# Antibody edits against an EthD domain-containing protein

The target was a bacterial EthD domain-containing protein: MINVSILYPYSATARFDFDYYLQQHMPLASKLLAPALLDMRVEKGISGSQPGSSPNFTALCQLQFESVESFLAAFMPIAGQLQGDIANFTDITPQIQFSEILLG

The starting antibody Fv, numbered sequentially along each chain, was: VH: EVQLVQSGAEVKKPGESLKISCQAFGYNITDHYIEWIRQMPGQGLEWIGLIFPLLDYINYNENFKGQATLSADKSSSTAYLQWSSLKASDTAMYFCARVDNEPEIDTALDYWGQGTMVTVSS VL: DVVMTQTPLSLPVTPGEPASISCTSGQSLLDSGGEYLLHWYLQKPGQSPKLLIYKVSNRFSGVPDRFSGSGSGTDFTLKISRVEAEDVGVYFCSQASYIGSTFGQGTKLEIK

Here is the predicted structure of the unmutated complex.
Amino acid sequence: MINVSILYPYSATARFDFDYYLQQHMPLASKLLAPALLDMRVEKGISGSQPGSSPNFTALCQLQFESVESFLAAFMPIAGQLQGDIANFTDITPQIQFSEILLG
Amino acid sequence: EVQLVQSGAEVKKPGESLKISCQAFGYNITDHYIEWIRQMPGQGLEWIGLIFPLLDYINYNENFKGQATLSADKSSSTAYLQWSSLKASDTAMYFCARVDNEPEIDTALDYWGQGTMVTVSS
Amino acid sequence: DVVMTQTPLSLPVTPGEPASISCTSGQSLLDSGGEYLLHWYLQKPGQSPKLLIYKVSNRFSGVPDRFSGSGSGTDFTLKISRVEAEDVGVYFCSQASYIGSTFGQGTKLEIK
Repeated sequence: MINVSILYPYSATARFDFDYYLQQHMPLASKLLAPALLDMRVEKGISGSQPGSSPNFTALCQLQFESVESFLAAFMPIAGQLQGDIANFTDITPQIQFSEILLG
Repeated sequence: EVQLVQSGAEVKKPGESLKISCQAFGYNITDHYIEWIRQMPGQGLEWIGLIFPLLDYINYNENFKGQATLSADKSSSTAYLQWSSLKASDTAMYFCARVDNEPEIDTALDYWGQGTMVTVSS
Repeated sequence: DVVMTQTPLSLPVTPGEPASISCTSGQSLLDSGGEYLLHWYLQKPGQSPKLLIYKVSNRFSGVPDRFSGSGSGTDFTLKISRVEAEDVGVYFCSQASYIGSTFGQGTKLEIK
């Protein structure tokens, strides 16, 4: 089991449209990545650990797959559709990481 | 027209490093895997590794981990192969090739660069 | 991981006659989607390899219909119904995946 993290770094000047992201982009991603996609979680950044501080990430998305290969097999043919939709909700360049799930 | 244009031939000494460029024209390098393959003189094709620039995903042939380094510059539409501490046995033609991302064809290498000849001699 | 073995390694052919090249793998090439990610490439003298056949039997754009591919499981074949002088070169089979590729040793086709 692996997790694909899509991390949108915080910037005071960046745009992130959560309504579009949750109502349009994430349903599209779920449809296009099925059936390989096993679970999906989206988080909105509140703050860093100090009171009043900005979050490190405006948004975080966590996607579960059986393996990196199963993710790449599902994603590569439809990457253009998901990539083309990013401008509709953000101007942030996401950071992407693959992780092995050890607990949870 | 899709085209991959590689940097020119190089003559190197053992112990030197190498950096080969592969510039893509006619498509968005971000959405396609680039694979790197070498061919020693008179020999077959040897897979070095691949990069998926959209995700910065890189995978290497186990035999070349620690020697080969793949990278891409999305803004210049250019992929790079770096090779550290060259040996005479690294004398080869080095190719970059694109993976087709159409669902029917995917995983096939539909366009290849012209090749970069690297000669390593003392 | 997957070893790809081609036979023959050298194939001299009389023009106009058929040719057949075999590619075998150490394990089944069937992926989870029911596809065989087995491709054929031709490297003409002094040129880069070019895609010939993808996914066992599909001719890539511009490839003449005298080229055909077949096979399943671990055994795959490229056939040329009538060899022409322009067909000389080295033919490679390849097993592909979304994490890497492996090539056969190559088959050098020559005109007798």

All structures and outcomes described here are computed predictions, unverified by measurement.

## Step 1: heavy L55I, heavy P103M and light S97Y

These edits together were expected to reduce affinity. Heavy L55, in CDR-H2, had rested against target F71, F75 and I96; heavy P103, in CDR-H3, against target P77; and light S97, in CDR-L3, had grazed target E69. The variant could not be placed reliably, and no single edit could be blamed. The starting design stayed.

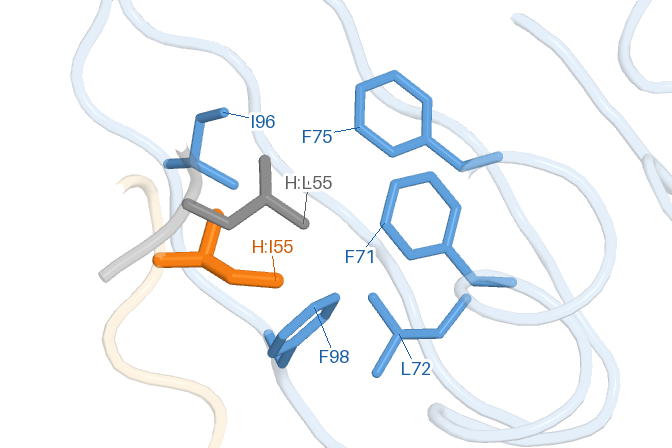
Heavy L55I, with the old side chain in gray, the new in orange, and target F71, F75 and I96 among the residues in blue. Each close-up shows one of several predicted models, with close polar atoms joined by dashes; the discussion ignores those that don't recur across predictions.

## Step 2: heavy L55W, heavy D106F and light I99H

This trio was also expected to lower affinity and was dropped. Heavy D106 had brushed target M76 and P77, and light I99 had lain against target E69. Tryptophan may have been too bulky for the site of heavy L55, but with three edits and an uncertain pose, that was only a guess.

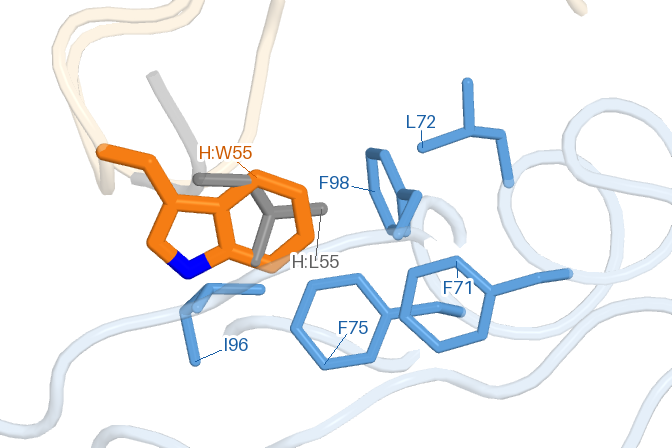
Heavy L55W beside target F71, F75 and I96.

## Step 3: heavy D31G

Glycine at this CDR-H1 position was expected to enhance affinity. The aspartate had skimmed target G80 and Q83; the glycine lightly touched target M76, and heavy N101 gained a contact with that methionine. Removing the side chain may have let the loops settle around it. This became the best design so far.

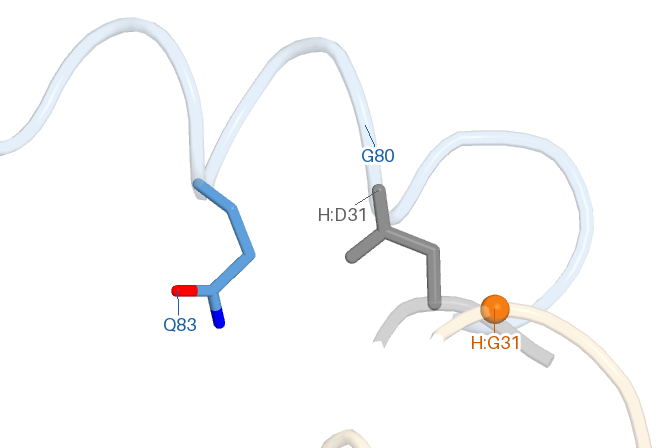
Heavy D31G near target G80 and Q83.

## Step 4: heavy I105R

Affinity was expected to fall with this CDR-H3 edit, which was not kept. Neither isoleucine nor arginine touched the target consistently, so the contacts offered no explanation.

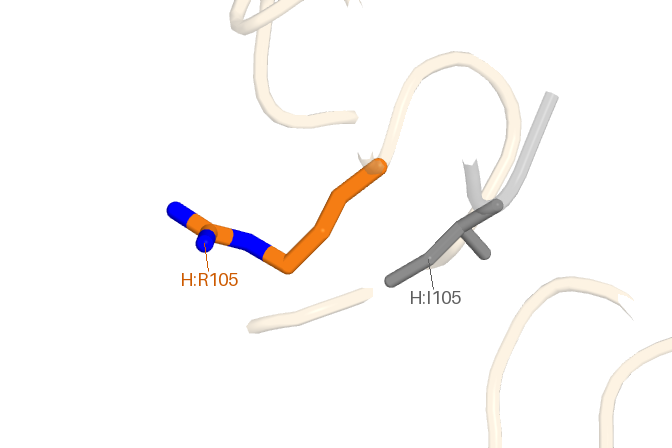
Heavy I105R, with no target residue close enough to draw.

## Step 5: heavy L54Y

This CDR-H2 edit was expected to reduce affinity and was set aside. The leucine had nestled against helical target residues F75 and Q83, whereas the tyrosine variant had no dependable pose. A larger, more rigid side chain may have suited that spot less well.

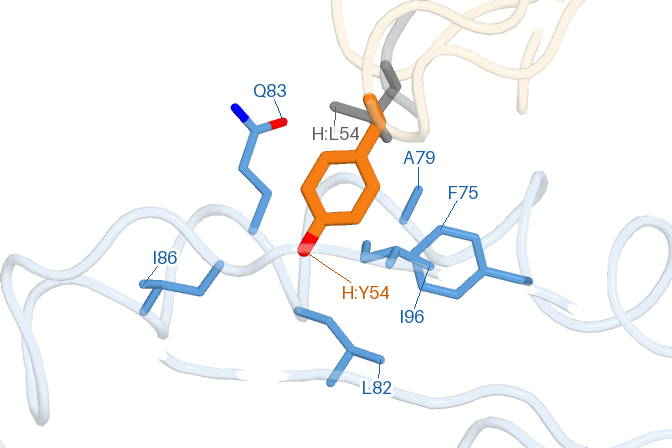
Heavy L54Y near target F75, A79, Q83 and I86.

## Step 6: heavy L54M and heavy L55Y

A large drop in affinity was expected from this pair, so both leucines stayed. Between them they had covered target F71, F75 and Q83, and without them the antibody's position was uncertain. Both replacements could make hydrophobic contacts, which suggested that shape mattered as well.

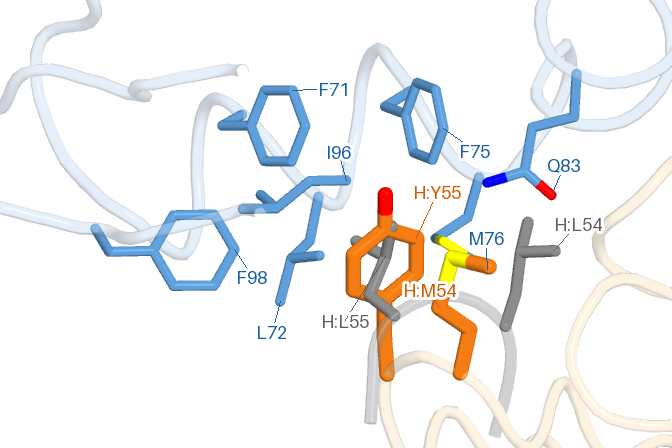
Heavy L54M and L55Y beside target F71, F75 and Q83.

## Step 7: heavy F52Y

Adding a hydroxyl to this CDR-H2 ring was expected to enhance affinity, and the edit was carried forward. Tyrosine met target L72, F75 and M76, just as phenylalanine had, preserving an aromatic face against the hydrophobic side of the helix. The unchanged contacts did not reveal what the hydroxyl contributed.

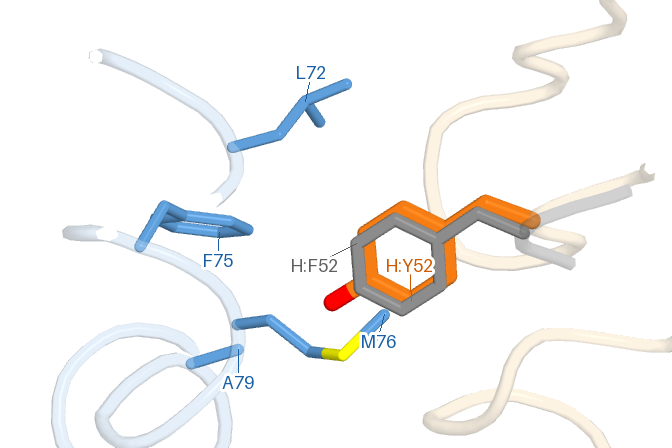
Heavy F52Y with target L72, F75, M76 and A79.

## Step 8: heavy Y33I, heavy P103D and heavy E104G

The three edits were jointly expected to enhance affinity, giving a new best design so far. In CDR-H1, isoleucine took over the tyrosine's contact with target M76, a reasonable nonpolar partner for methionine. Heavy 103 lost its faint contact with target P77, and heavy 104 had no persistent contact before or after. Swapping out proline and introducing glycine could have loosened CDR-H3, but the credit could not be divided.

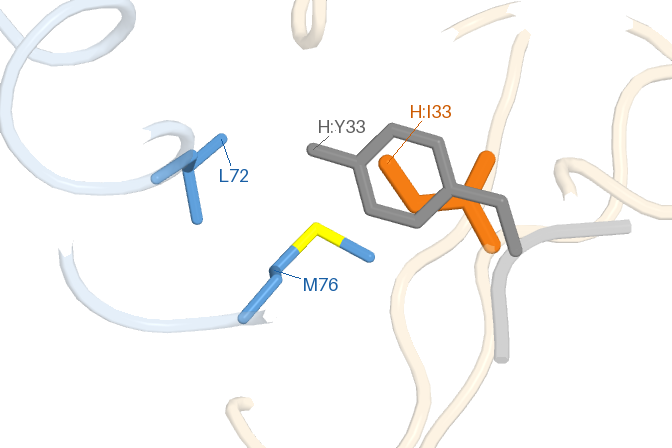
Heavy Y33I beside target L72 and M76.

## Step 9: light G33E

This CDR-L1 edit was expected to leave affinity essentially unchanged and was not adopted. Neither residue engaged the target steadily, so the added charge probably had little to act on.

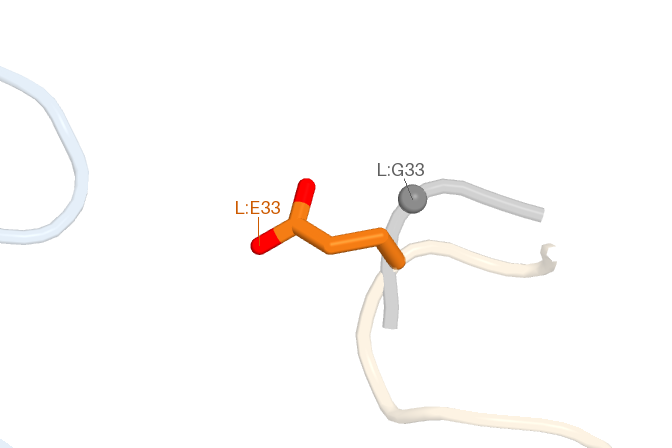
Light G33E, with no target residue within drawing range.

## Step 10: heavy L54Y, heavy Y57F and light G33E

Lower affinity was expected for this combination, and it was discarded. Heavy Y54 retained target F75 and Q83; heavy F57, in CDR-H2, retained target V68, L72 and F98; and light E33 stayed out of contact. Heavy L55, however, lost target F75, perhaps displaced by its bulkier neighbor. As light G33E alone had been neutral, the heavy edits were the likelier cause.

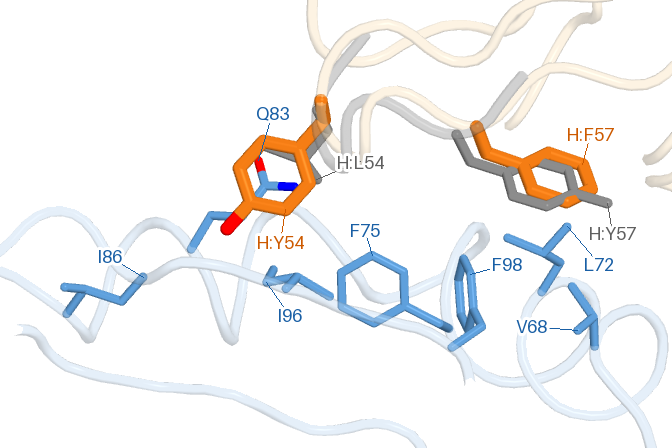
Heavy L54Y and Y57F with target V68, L72, F75, Q83 and F98.

## Step 11: heavy G31D

Restoring the aspartate was expected to make little difference to affinity, and glycine stayed. The glancing contact with target M76 disappeared with nothing in its place. The benefit of glycine in step 3 apparently depended on its surroundings, which had since changed.

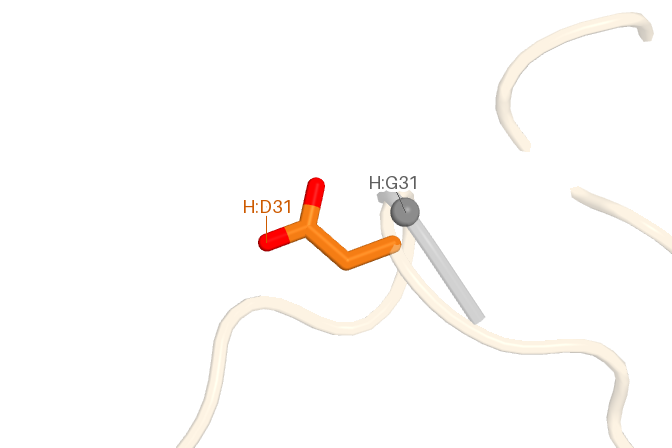
Heavy G31D, with no target residue near enough to show.

## Step 12: heavy I105R and heavy D106P

Together, these CDR-H3 edits were expected to enhance affinity, and both entered the best design so far. Neither position held a lasting target contact before or after, so the effect was presumably indirect, perhaps through proline restricting the loop's shape. Arginine alone had been unfavorable in step 4, but the loop had since changed at heavy 103 and 104, so the gain could not simply be assigned to proline.

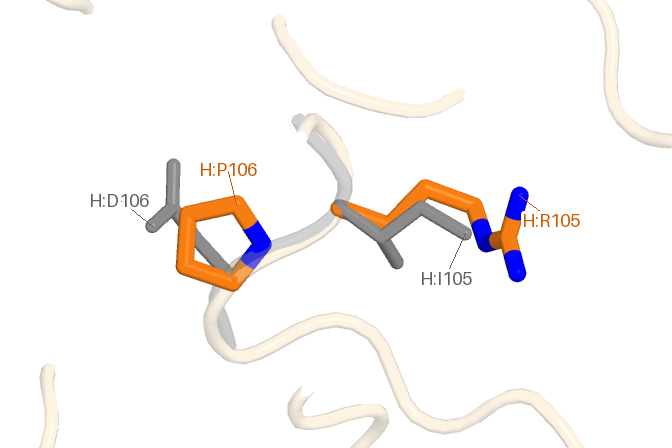
Heavy I105R and D106P, with no target residue close enough to appear.

## Step 13: heavy L54Y, light G33E and light E35D

This set was expected to reduce affinity and was left behind. The two CDR-L1 positions had no regular target contact in either form, while heavy Y54 met target F75 and Q83 as leucine had. Suspicion fell on the tyrosine, the only edit at the interface.

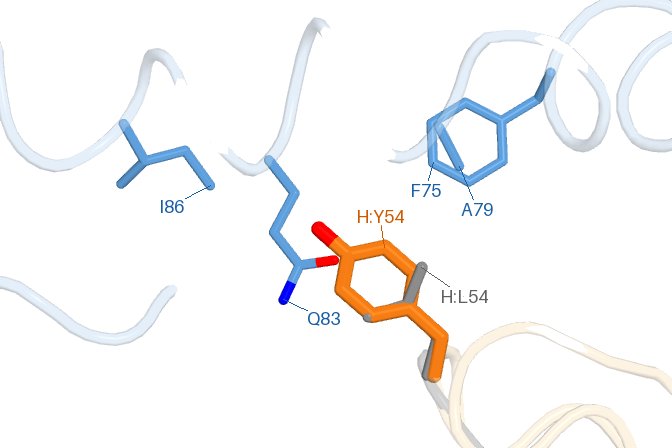
Heavy L54Y alongside target F75, A79, Q83 and I86.

## Step 14: heavy L54Y

On its own, the tyrosine was again expected to reduce affinity, so leucine remained. It still reached target F75 and Q83, gaining no partner for its extra size. With the edit isolated in two backgrounds, a poorer fit of the ring against the helix seemed plausible, although the contacts did not show it.

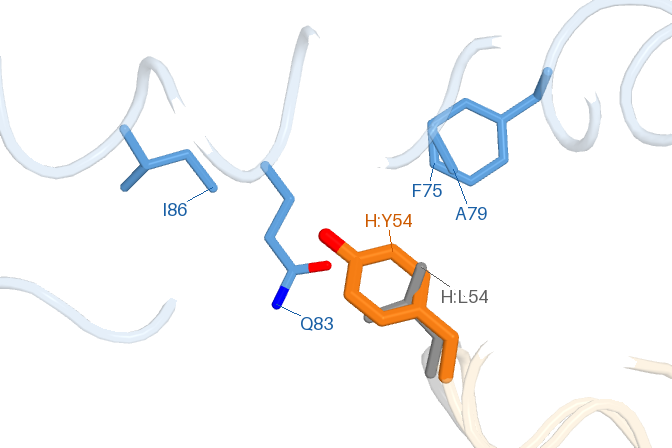
Heavy L54Y and nearby target F75, A79, Q83 and I86.

## Step 15: heavy L54Y and heavy Y57F

The pair was expected to weaken affinity and was not retained. Heavy 54 kept target F75 and Q83, and heavy 57 kept target V68, L72 and F98 without its hydroxyl. Since heavy L54Y was unfavorable alone, this said little about phenylalanine, except that it did not make up the loss.

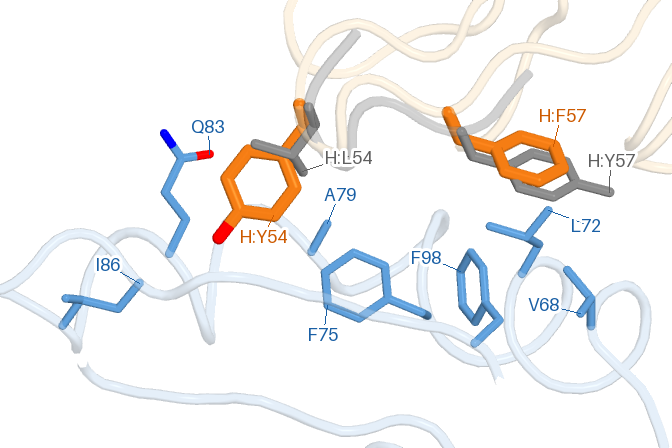
Heavy L54Y and Y57F among target V68, L72, F75, Q83 and F98.

## Step 16: heavy L54Y and light Y36T

Here too affinity was expected to decline, and neither edit was kept. Heavy Y54 stayed against target F75 and Q83, and light 36, in CDR-L1, had no stable contact as either residue. Heavy L55 picked up target I96 while light S97 lost target E69, suggesting a small shift across the interface.

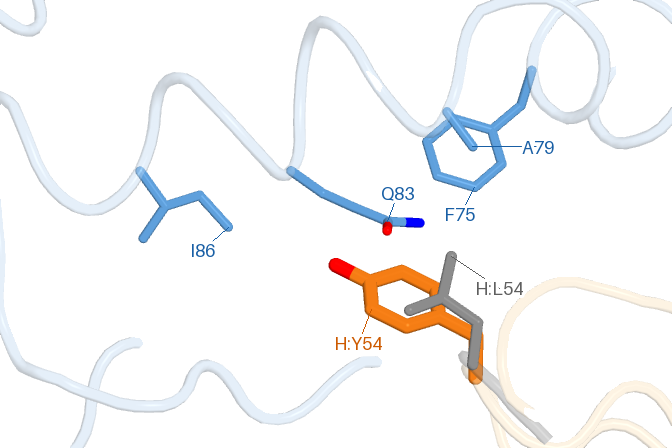
Heavy L54Y next to target F75, A79, Q83 and I86.

## Step 17: heavy I33N and heavy Y57N

The two asparagines were expected to reduce affinity sharply and were rejected. Heavy N33 still touched target M76, but now set a polar amide against it. Heavy N57 kept only target F98, giving up V68 and L72. Uncovering that hydrophobic patch probably contributed, though the edits were not tested separately.

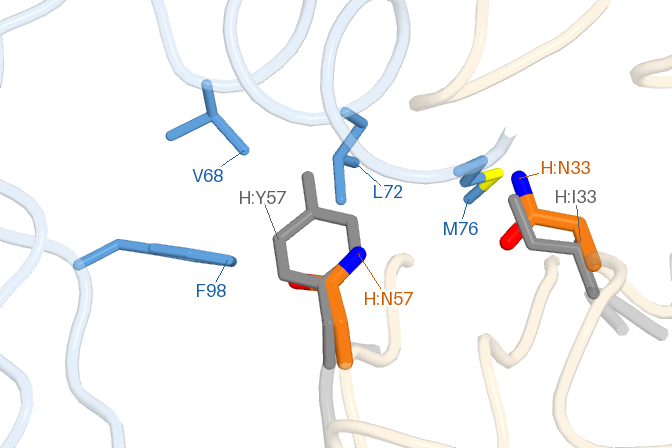
Heavy I33N and Y57N with target V68, L72, M76 and F98.

## Step 18: heavy L55R

A steep loss of affinity was expected from this single edit, and leucine was kept. It had sat against target F71 and F75, while the arginine variant yielded no trustworthy pose. A long, charged side chain was probably a poor substitute for a compact hydrocarbon in this nonpolar site.

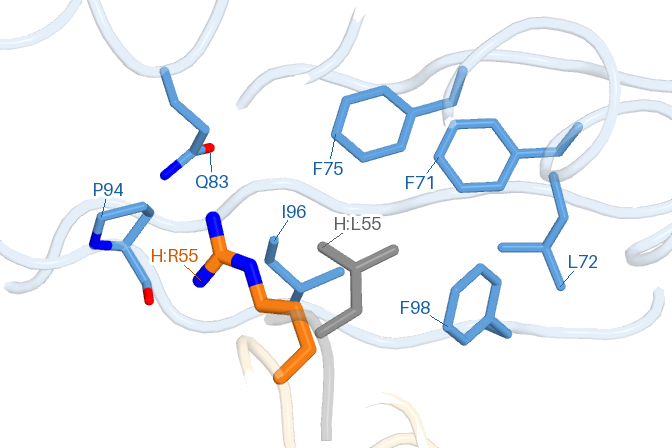
Heavy L55R laid onto the earlier design's pose, near target F71, F75, I96 and F98.

## The resulting design

The best design overall came from step 12 and carried heavy D31G, Y33I, F52Y, P103D, E104G, I105R and D106P, with the light chain unchanged. Its interface was modelled with confidence, and its affinity was expected to be far higher than at the start.

Its sequence was: VH: EVQLVQSGAEVKKPGESLKISCQAFGYNITGHIIEWIRQMPGQGLEWIGLIYPLLDYINYNENFKGQATLSADKSSSTAYLQWSSLKASDTAMYFCARVDNEDGRPTALDYWGQGTMVTVSS VL: DVVMTQTPLSLPVTPGEPASISCTSGQSLLDSGGEYLLHWYLQKPGQSPKLLIYKVSNRFSGVPDRFSGSGSGTDFTLKISRVEAEDVGVYFCSQASYIGSTFGQGTKLEIK

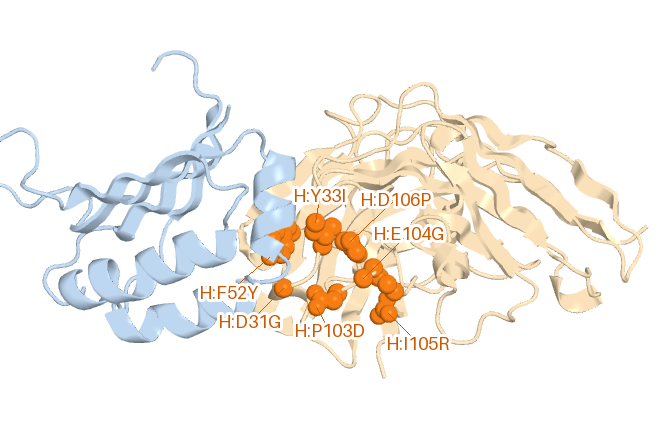
The whole final complex, with the target in pale blue, the binder in pale orange and the side chains that differ from the start as orange spheres.

## What this target wants from a binder

The predictions favored covering the hydrophobic helical face around target F71, L72, F75 and M76, mainly with CDR-H2. They favored tyrosine at heavy 52 over target L72, F75 and M76, leucines at heavy 54 and 55 on either side of target F75, and an aromatic ring at heavy 57 bridging target V68 and L72 to strand residue F98.

Target M76 also had a nonpolar partner in heavy I33. Light Y98 covered target L72, A73 and M76, and light S97 and I99 flanked target E69, though none of these three was varied alone. Edits to heavy 103 through 106 figured in predicted gains without forming steady contacts, and were best treated as combinations.

The predictions argued against tyrosine at heavy 54, arginine at heavy 55, and small polar residues at heavy 33 and 57 together. Every variant that replaced either CDR-H2 leucine was expected to lose affinity.